# Side-chain chemistry at an antibody interface with ribosomal protein bS6

The site on small ribosomal subunit protein bS6 from Chloroflexota posed a problem of mixed chemistry. Its β-sheet exposed aliphatic and aromatic side chains among arginines and acidic groups, so a binder had to cover nonpolar surface without stranding the charges beside it. Every structure and outcome described here was predicted, and none rests on a binding measurement.

Target sequence: MKNYELVFIVHPDLDENAFKDLVEKVKGWIVEAGGQVTKIDLWGKRRLAYLIRKQREGQYVLMHASMPSSACGVLERNLRFQEPVLRFLLTQQ

Starting antibody Fv: VH: EVQLVESGGGLVQPGGSLRLSCAASGLTLSDYGMSWVRQAPGKGLEWVSVFIDASKKNNADSVKGRFTISRDNSKNTLYLQMNSLRAEDTAVYYCARTDLMGEMDVWGQGTTVTVSS VL: DIQMTQSPSSLSASVGDRVTITCRASQSIGYALNWYQQKPGKAPKLLIYAADDLLSGVPSRFSGSGSGTDFTLTISSLQPEDFAIYYCQEPRIMSLRFTFGPGTKVDIK

Computed backbone of the complex, before any changes:
Amino acid sequence: MKNYELVFIVHPDLDENAFKDLVEKVKGWIVEAGGQVTKIDLWGKRRLAYLIRKQREGQYVLMHASMPSSACGVLERNLRFQEPVLRFLLTQQ
Amino acid sequence: EVQLVESGGGLVQPGGSLRLSCAASGLTLSDYGMSWVRQAPGKGLEWVSVFIDASKKNNADSVKGRFTISRDNSKNTLYLQMNSLRAEDTAVYYCARTDLMGEMDVWGQGTTVTVSS
Amino acid sequence: DIQMTQSPSSLSASVGDRVTITCRASQSIGYALNWYQQKPGKAPKLLIYAADDLLSGVPSRFSGSGSGTDFTLTISSLQPEDFAIYYCQEPRIMSLRFTFGPGTKVDIK
């Protein structure tokens, strides 16, 4: 079990319910991997420094998670397949 | 064209204070994160401070308690208030736009601070 | 805190040489690794973000690779304008802390 930071940027036009469902889905992947989400910080819609998939804004979600290091690859693959996720970074604390 | 211009550097005695400014053109500072990064003569880059908004800001441990980062949105200007200056604070100070993934993609040309008796 | 190391600390190479610079993080940072170039007397310039993504306008001779703790910047065919110091940097956005590596100086013979 190690501590991780996950930052991901969500499409600005994703509606509130779908956004909440996506956040819960990401939490679920961490829990299924034997981890836990220890903090969530929703930074809201923010201007991007450069366009990502033609978007000039994105909704930022920051999570602290405790999970086994073996879970990182699966989490990153799952995030890569989520169309509303424009970009993400996963780093060990 | 996006441009950052630092100013306010100079010669100051140990224990003194300086305020650095970073004026932006071609971008609205309140839309982005901003950092101060310094480089002592002949040395590498050292991150000093970051400002996202009033509730999301931080300083490096080496300057914590002595430096204060702030932003004046009406002037589109970032500030670094430096108090209790020490010789080891001698450096070129850069401001840099820091996206919310931590990438520093636009830099100023720097302003020089020299702390010497 | 994460410690970042780079190797070599300096190198000399000829125009056209393949140059490889490494960066090591004391803990896994996934793909969250940026590379900067700094020419003498100039501000740093972002080259690569997320370990291997080139910033727009960066020549294709630059490439990044690696994940976890070990990262590499490669210049496939060194040019005279590539004389610079190269820094890696980890971004910890949620903790609002950033760490640069100590730098690698590249001199052209």

Heavy- and light-chain residues carry the prefixes H: and L:, target residues carry none, and numbering is sequential along each chain. Each design was made from, and compared with, the best so far, called the template.

## The face of the sheet

The replacement L:M94->Y, in CDR-L3, made the antibody more likely to bind, by the model. Methionine had lain against E5, K39, L62, M63 and H64, with its backbone hydrogen-bonded to E5. Tyrosine kept these contacts, reached W43 and formed a hydrogen bond with D41. A ring with a polar tip probably suited this partly charged stretch of sheet. This design became the template.

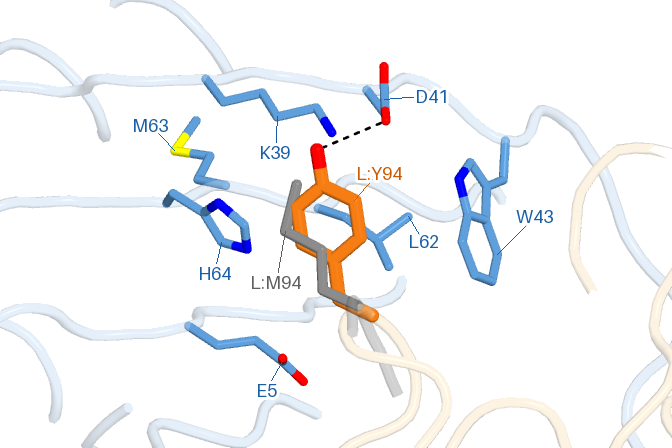
L:M94->Y, with the old side chain in gray, the new one in orange, and target residues including E5, D41, W43 and H64 in blue. Here and below, any dashes link polar atoms that lie close in one sampled model; some don't hold up in repeat predictions, and the text doesn't count them.

With H:L100->Y/L:Y94->M, binding was predicted to be less likely. The new CDR-H3 tyrosine kept leucine's contacts with R46 and Y60, touched W43 and hydrogen-bonded to R46. The restored methionine, however, gave up the hydrogen bond to D41 and its own contact with W43. Undoing the earlier gain plausibly explained the decline, although the pair left the effect of H:Y100 unresolved. The template was retained.

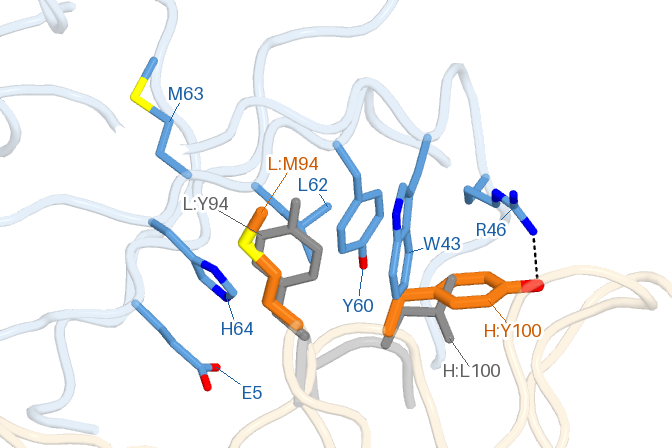
H:L100->Y/L:Y94->M, shown with E5, W43, R46, Y60 and H64.

L:I93->Y left the antibody far less likely to bind, by the model, and was discarded. This CDR-L3 isoleucine had rested on V7 and W43 while its backbone bonded to E5. No reliable complex was predicted with tyrosine, so its contacts could not be read. The space may have accommodated a compact, branched hydrocarbon but not a long ring ending in a hydroxyl.

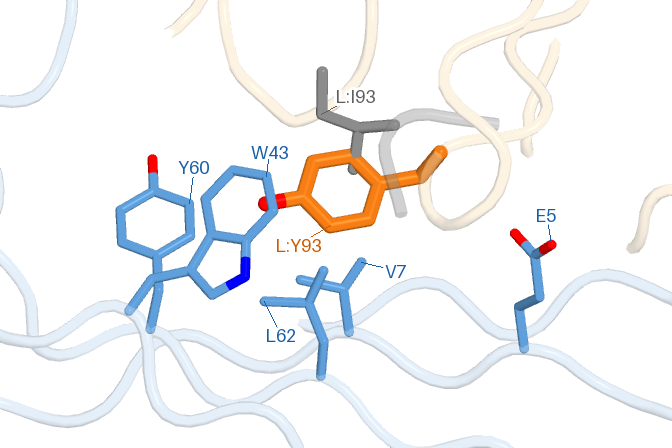
L:I93->Y, shown with E5, V7, W43, Y60 and L62.

The model rated H:D99->E/H:L100->Y, both in CDR-H3, as more likely to bind. Aspartate had touched only A49, whereas glutamate, longer by a methylene, also met Y50, hydrogen-bonded to Y60 and formed a salt bridge with R87. H:Y100 again added a hydrogen bond to R46 while covering R46 and Y60. Both side chains seemed to reach polar partners that their predecessors had not engaged, but neither could be credited alone. Both entered the template.

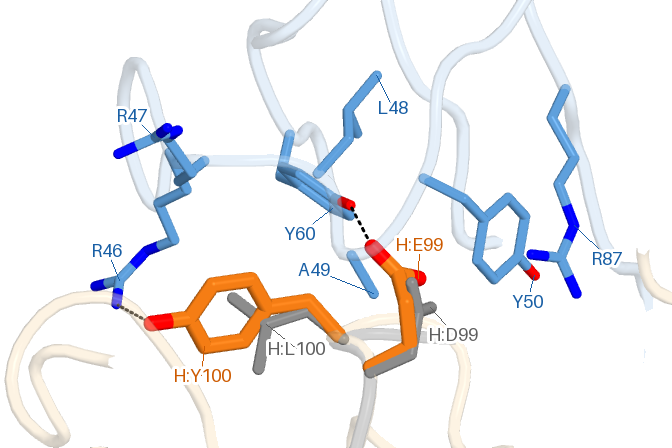
H:D99->E/H:L100->Y, shown with R46, A49, Y50, Y60 and R87.

Predicted binding became far less likely after H:M101->V/L:Y49->D. The CDR-H3 methionine had spread across V7, I9, Y60, R87, F88 and L89, and the framework tyrosine had lain against Y50 and R87. The model could not place this design with confidence. Valine may have been too short for the hydrophobic patch, or aspartate a poor substitute for an aromatic face; the pair did not distinguish these explanations. Neither replacement was kept.

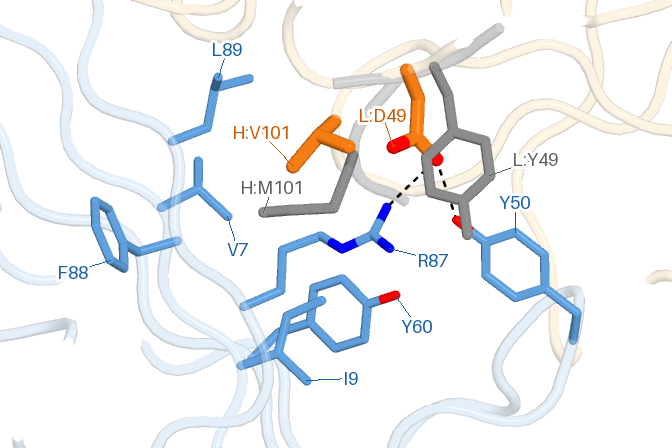
H:M101->V/L:Y49->D, shown with V7, I9, Y50, R87, F88 and L89.

H:I52->V, in CDR-H2, left the modelled likelihood of binding essentially unchanged. Valine sat against W43 as isoleucine had, suggesting that the extra carbon contributed little to this contact with the indole ring. The template kept isoleucine.

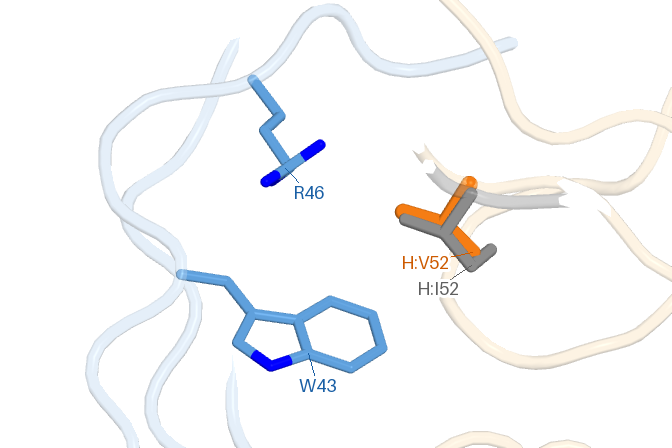
H:I52->V, shown with W43 and R46.

## The region around Y50 and R87

A design carrying H:E103->V was far less likely to bind, by the model. This CDR-H3 glutamate had hydrogen-bonded to Y50 and paired with R87. Valine still touched Y50 but could form neither bond, and the salt bridge from H:E99 to R87 disappeared too. L:D53 picked up a salt bridge to that arginine, evidently without compensating. The carboxylate appeared to support a wider polar network, and it stayed in the template.

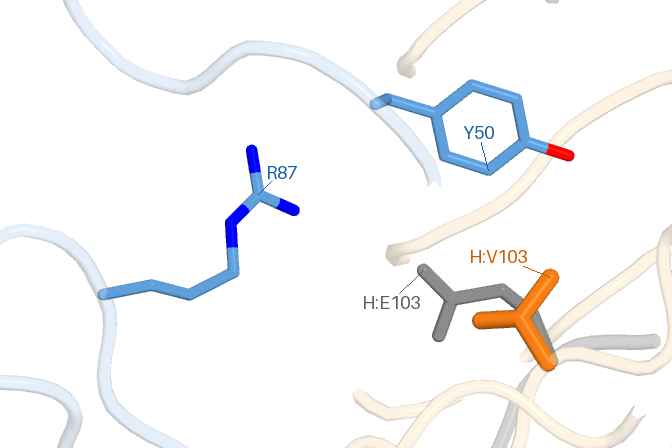
H:E103->V, shown with Y50 and R87.

H:D105->F also made binding far less likely in the prediction and was dropped. The aspartate, at the base of CDR-H3, had only grazed A49 and Y50. Phenylalanine settled against A49, but H:E99 lost its salt bridge to R87 and L:R92 its contact with E5. So faint an original contact hardly explained the result; the bulky ring may instead have disturbed the conformation of the loop.

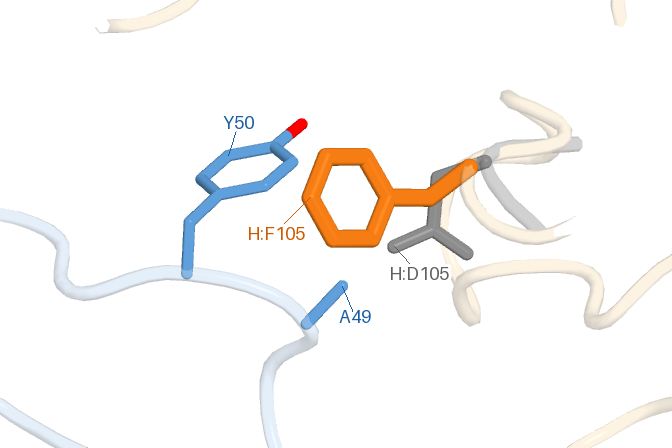
H:D105->F, shown with A49 and Y50.

Following L:L55->D, in CDR-L2, the model judged the antibody much less likely to bind. Leucine had leaned on Y50, while the aspartate design yielded no dependable complex. A carboxylate may have been costly to shield from water beside that ring, particularly with acidic CDR-H3 residues gathered around the same tyrosine. Leucine was retained.

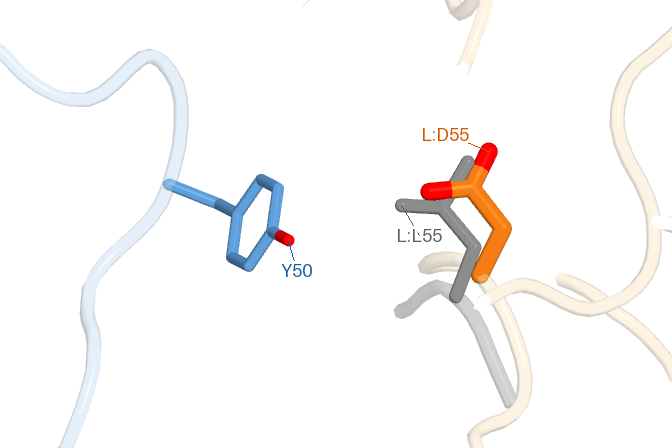
L:L55->D, shown with Y50.

The framework replacement L:Y49->W was far less likely to bind than the template, according to the model. Tryptophan preserved tyrosine's contacts with Y50 and R87 and extended to the target's I52. Meanwhile, H:E99 lost its bonds to Y60 and R87, and H:M101 came away from Y60. The larger ring apparently gained surface at the expense of the CDR-H3 fit, and it was not adopted.

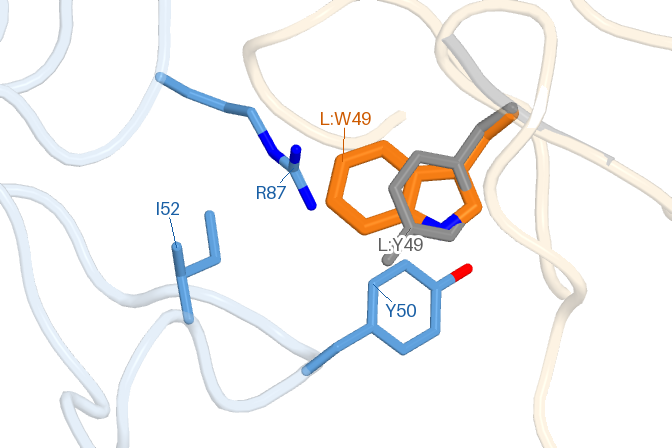
L:Y49->W, shown with the target's Y50, I52 and R87.

For H:D31->Y/H:E103->L, the predicted chance of binding fell steeply. In CDR-H1, H:D31 had formed a salt bridge with R47, while H:E103 had engaged Y50 and R87. Both charges were removed, and no credible arrangement of the complex emerged. Given the earlier valine result, losing H:E103 could have been sufficient, so little could be concluded about H:Y31. The template stood.

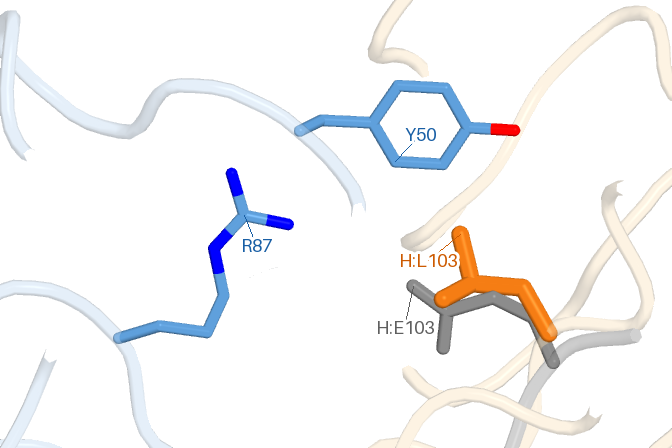
H:E103->L, shown with Y50 and R87.

## The CDR1 loops and the margins of the site

H:D31->S/H:Y32->P produced a design that the model found far less likely to bind. The original residues had both contacted R47, with the aspartate pairing with its charge and the tyrosine also touching A49. Again, no trustworthy complex was obtained. Serine lacked the charge, while proline removed an aromatic surface and could have distorted CDR-H1. Either might have been responsible, and neither was carried forward.

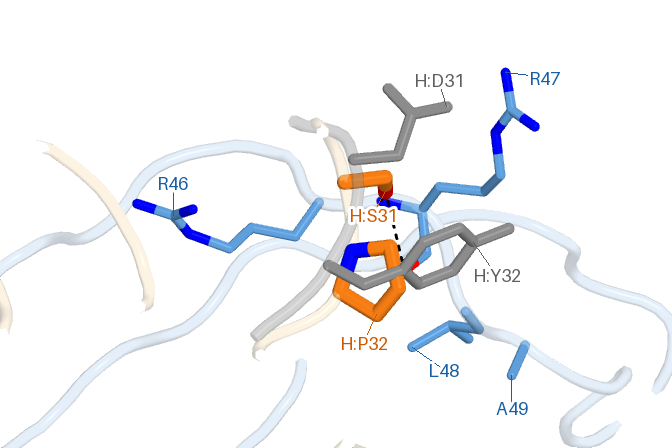
H:D31->S/H:Y32->P, shown with R46, R47, L48 and A49.

With L:S28->W, in CDR-L1, the antibody became far more likely to bind, by the model. Serine had been held only by a backbone-to-backbone hydrogen bond with Q92. Tryptophan kept that bond and laid its indole against Y4, L90 and T91 of the sheet and C72 and E76 of the neighbouring helix. Covering this junction probably outweighed the loss of the contact between L:R92 and T91. The design became the new template.

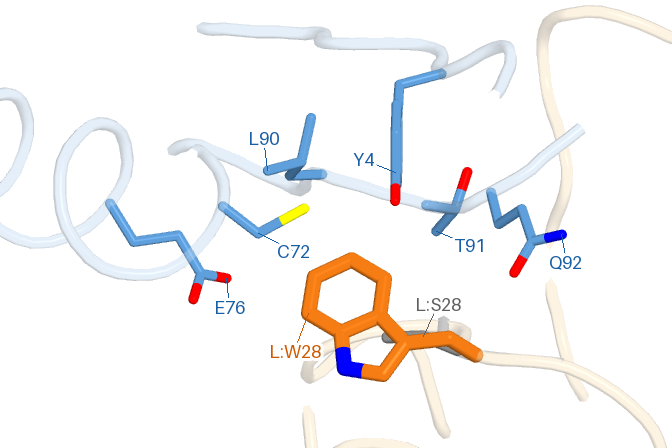
L:S28->W, shown with Y4, C72, E76, L90, T91 and Q92.

L:L55->A was about as likely to bind as the template in the model, and leucine stayed. Alanine made no persistent contact with the target, so leucine's contact with Y50 seemed dispensable. The earlier penalty for aspartate was therefore more plausibly due to introducing a charge than to removing the leucine.

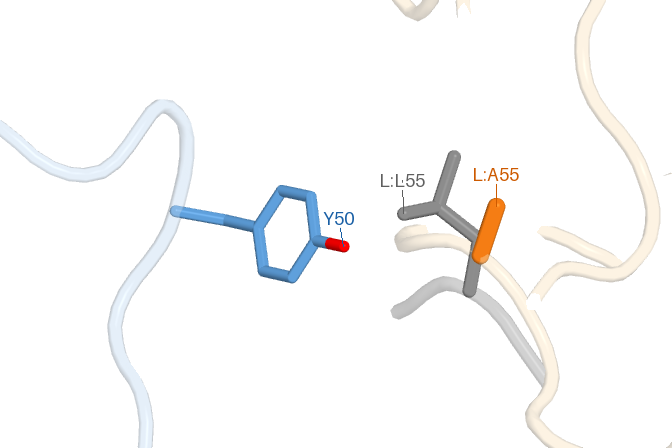
L:L55->A, shown with Y50.

The pair H:D31->E/H:E99->Q made modelled binding much less likely and was set aside. H:E31 formed a salt bridge with R47, which the aspartate in this template had merely touched. H:Q99 retained contact with A49 but lost Y50, the hydrogen bond to Y60 and the salt bridge to R87, and H:R97 separated from A49. Neutralising position 99 was the more plausible cause, though it was not tested alone.

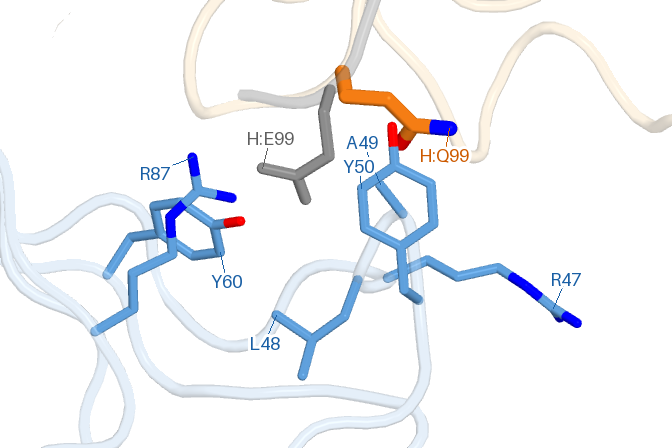
H:E99->Q, shown with A49, Y50, Y60 and R87.

By the model, H:D105->E/L:Y49->K was far less likely to bind. Glutamate reached Y50 with a hydrogen bond, where aspartate had scarcely met the target. Lysine still touched Y50, but replaced tyrosine's contact with R87 by a positive charge close to that arginine. H:R97 also lost its hold on A49, and H:E99 its bond to Y60. Charge repulsion and a shifted CDR-H3 were both possible explanations, and the template was unchanged.

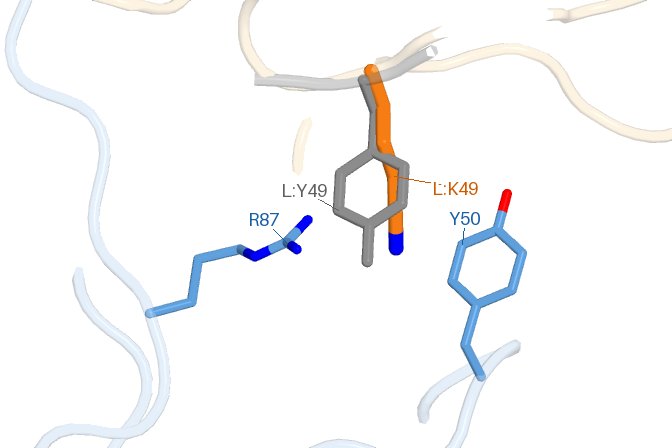
L:Y49->K, shown with Y50 and R87.

## The interface as a whole

The best design combined H:D99->E/H:L100->Y/L:S28->W/L:M94->Y. It had a confidently predicted interface and was far more likely to bind than the starting antibody, by the model.

Final antibody Fv: VH: EVQLVESGGGLVQPGGSLRLSCAASGLTLSDYGMSWVRQAPGKGLEWVSVFIDASKKNNADSVKGRFTISRDNSKNTLYLQMNSLRAEDTAVYYCARTEYMGEMDVWGQGTTVTVSS VL: DIQMTQSPSSLSASVGDRVTITCRASQWIGYALNWYQQKPGKAPKLLIYAADDLLSGVPSRFSGSGSGTDFTLTISSLQPEDFAIYYCQEPRIYSLRFTFGPGTKVDIK

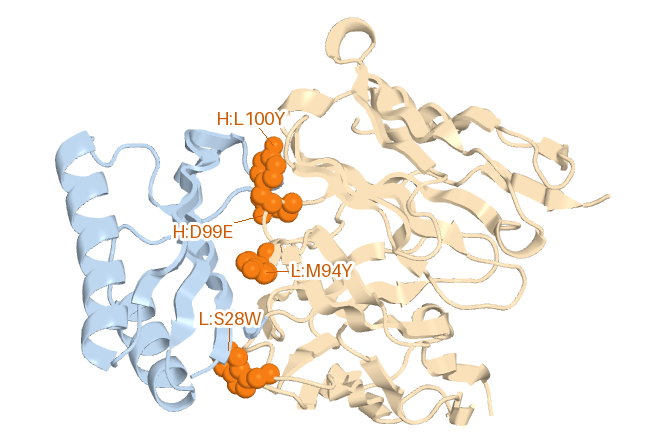
The whole final complex, with the target in pale blue, the binder in pale orange and the side chains that differ from the start as orange spheres.

The predictions favoured aromatic side chains where the target appeared to offer room: tryptophan at L:28, between sheet and helix, and tyrosine at L:94, which lay against E5 and H64 in the final complex. On the nonpolar face, they favoured keeping the compact L:I93 against V7 and W43. The flexible H:M101 covered V7, I9, F88 and L89, although it was never replaced alone.

Around the arginines, the model preferred acidic or hydrogen-bonding partners. Glutamates at H:99 and H:103 engaged R87 and the nearby tyrosines, and H:Y100, adopted together with H:E99, bonded to R46. Tyrosine at L:49 and aspartate at H:105 were best left in place, as were H:D31 and H:Y32 beside R47, on the weaker evidence of paired replacements. Smaller nonpolar residues were tolerated at H:52 and L:55.

The predictions argued against extra bulk at L:93, L:49 or H:105, an acidic residue at L:55 and, less certainly, a positive charge beside R87. Added contacts did not rescue designs that disrupted the CDR-H3 network around Y50, Y60 and R87.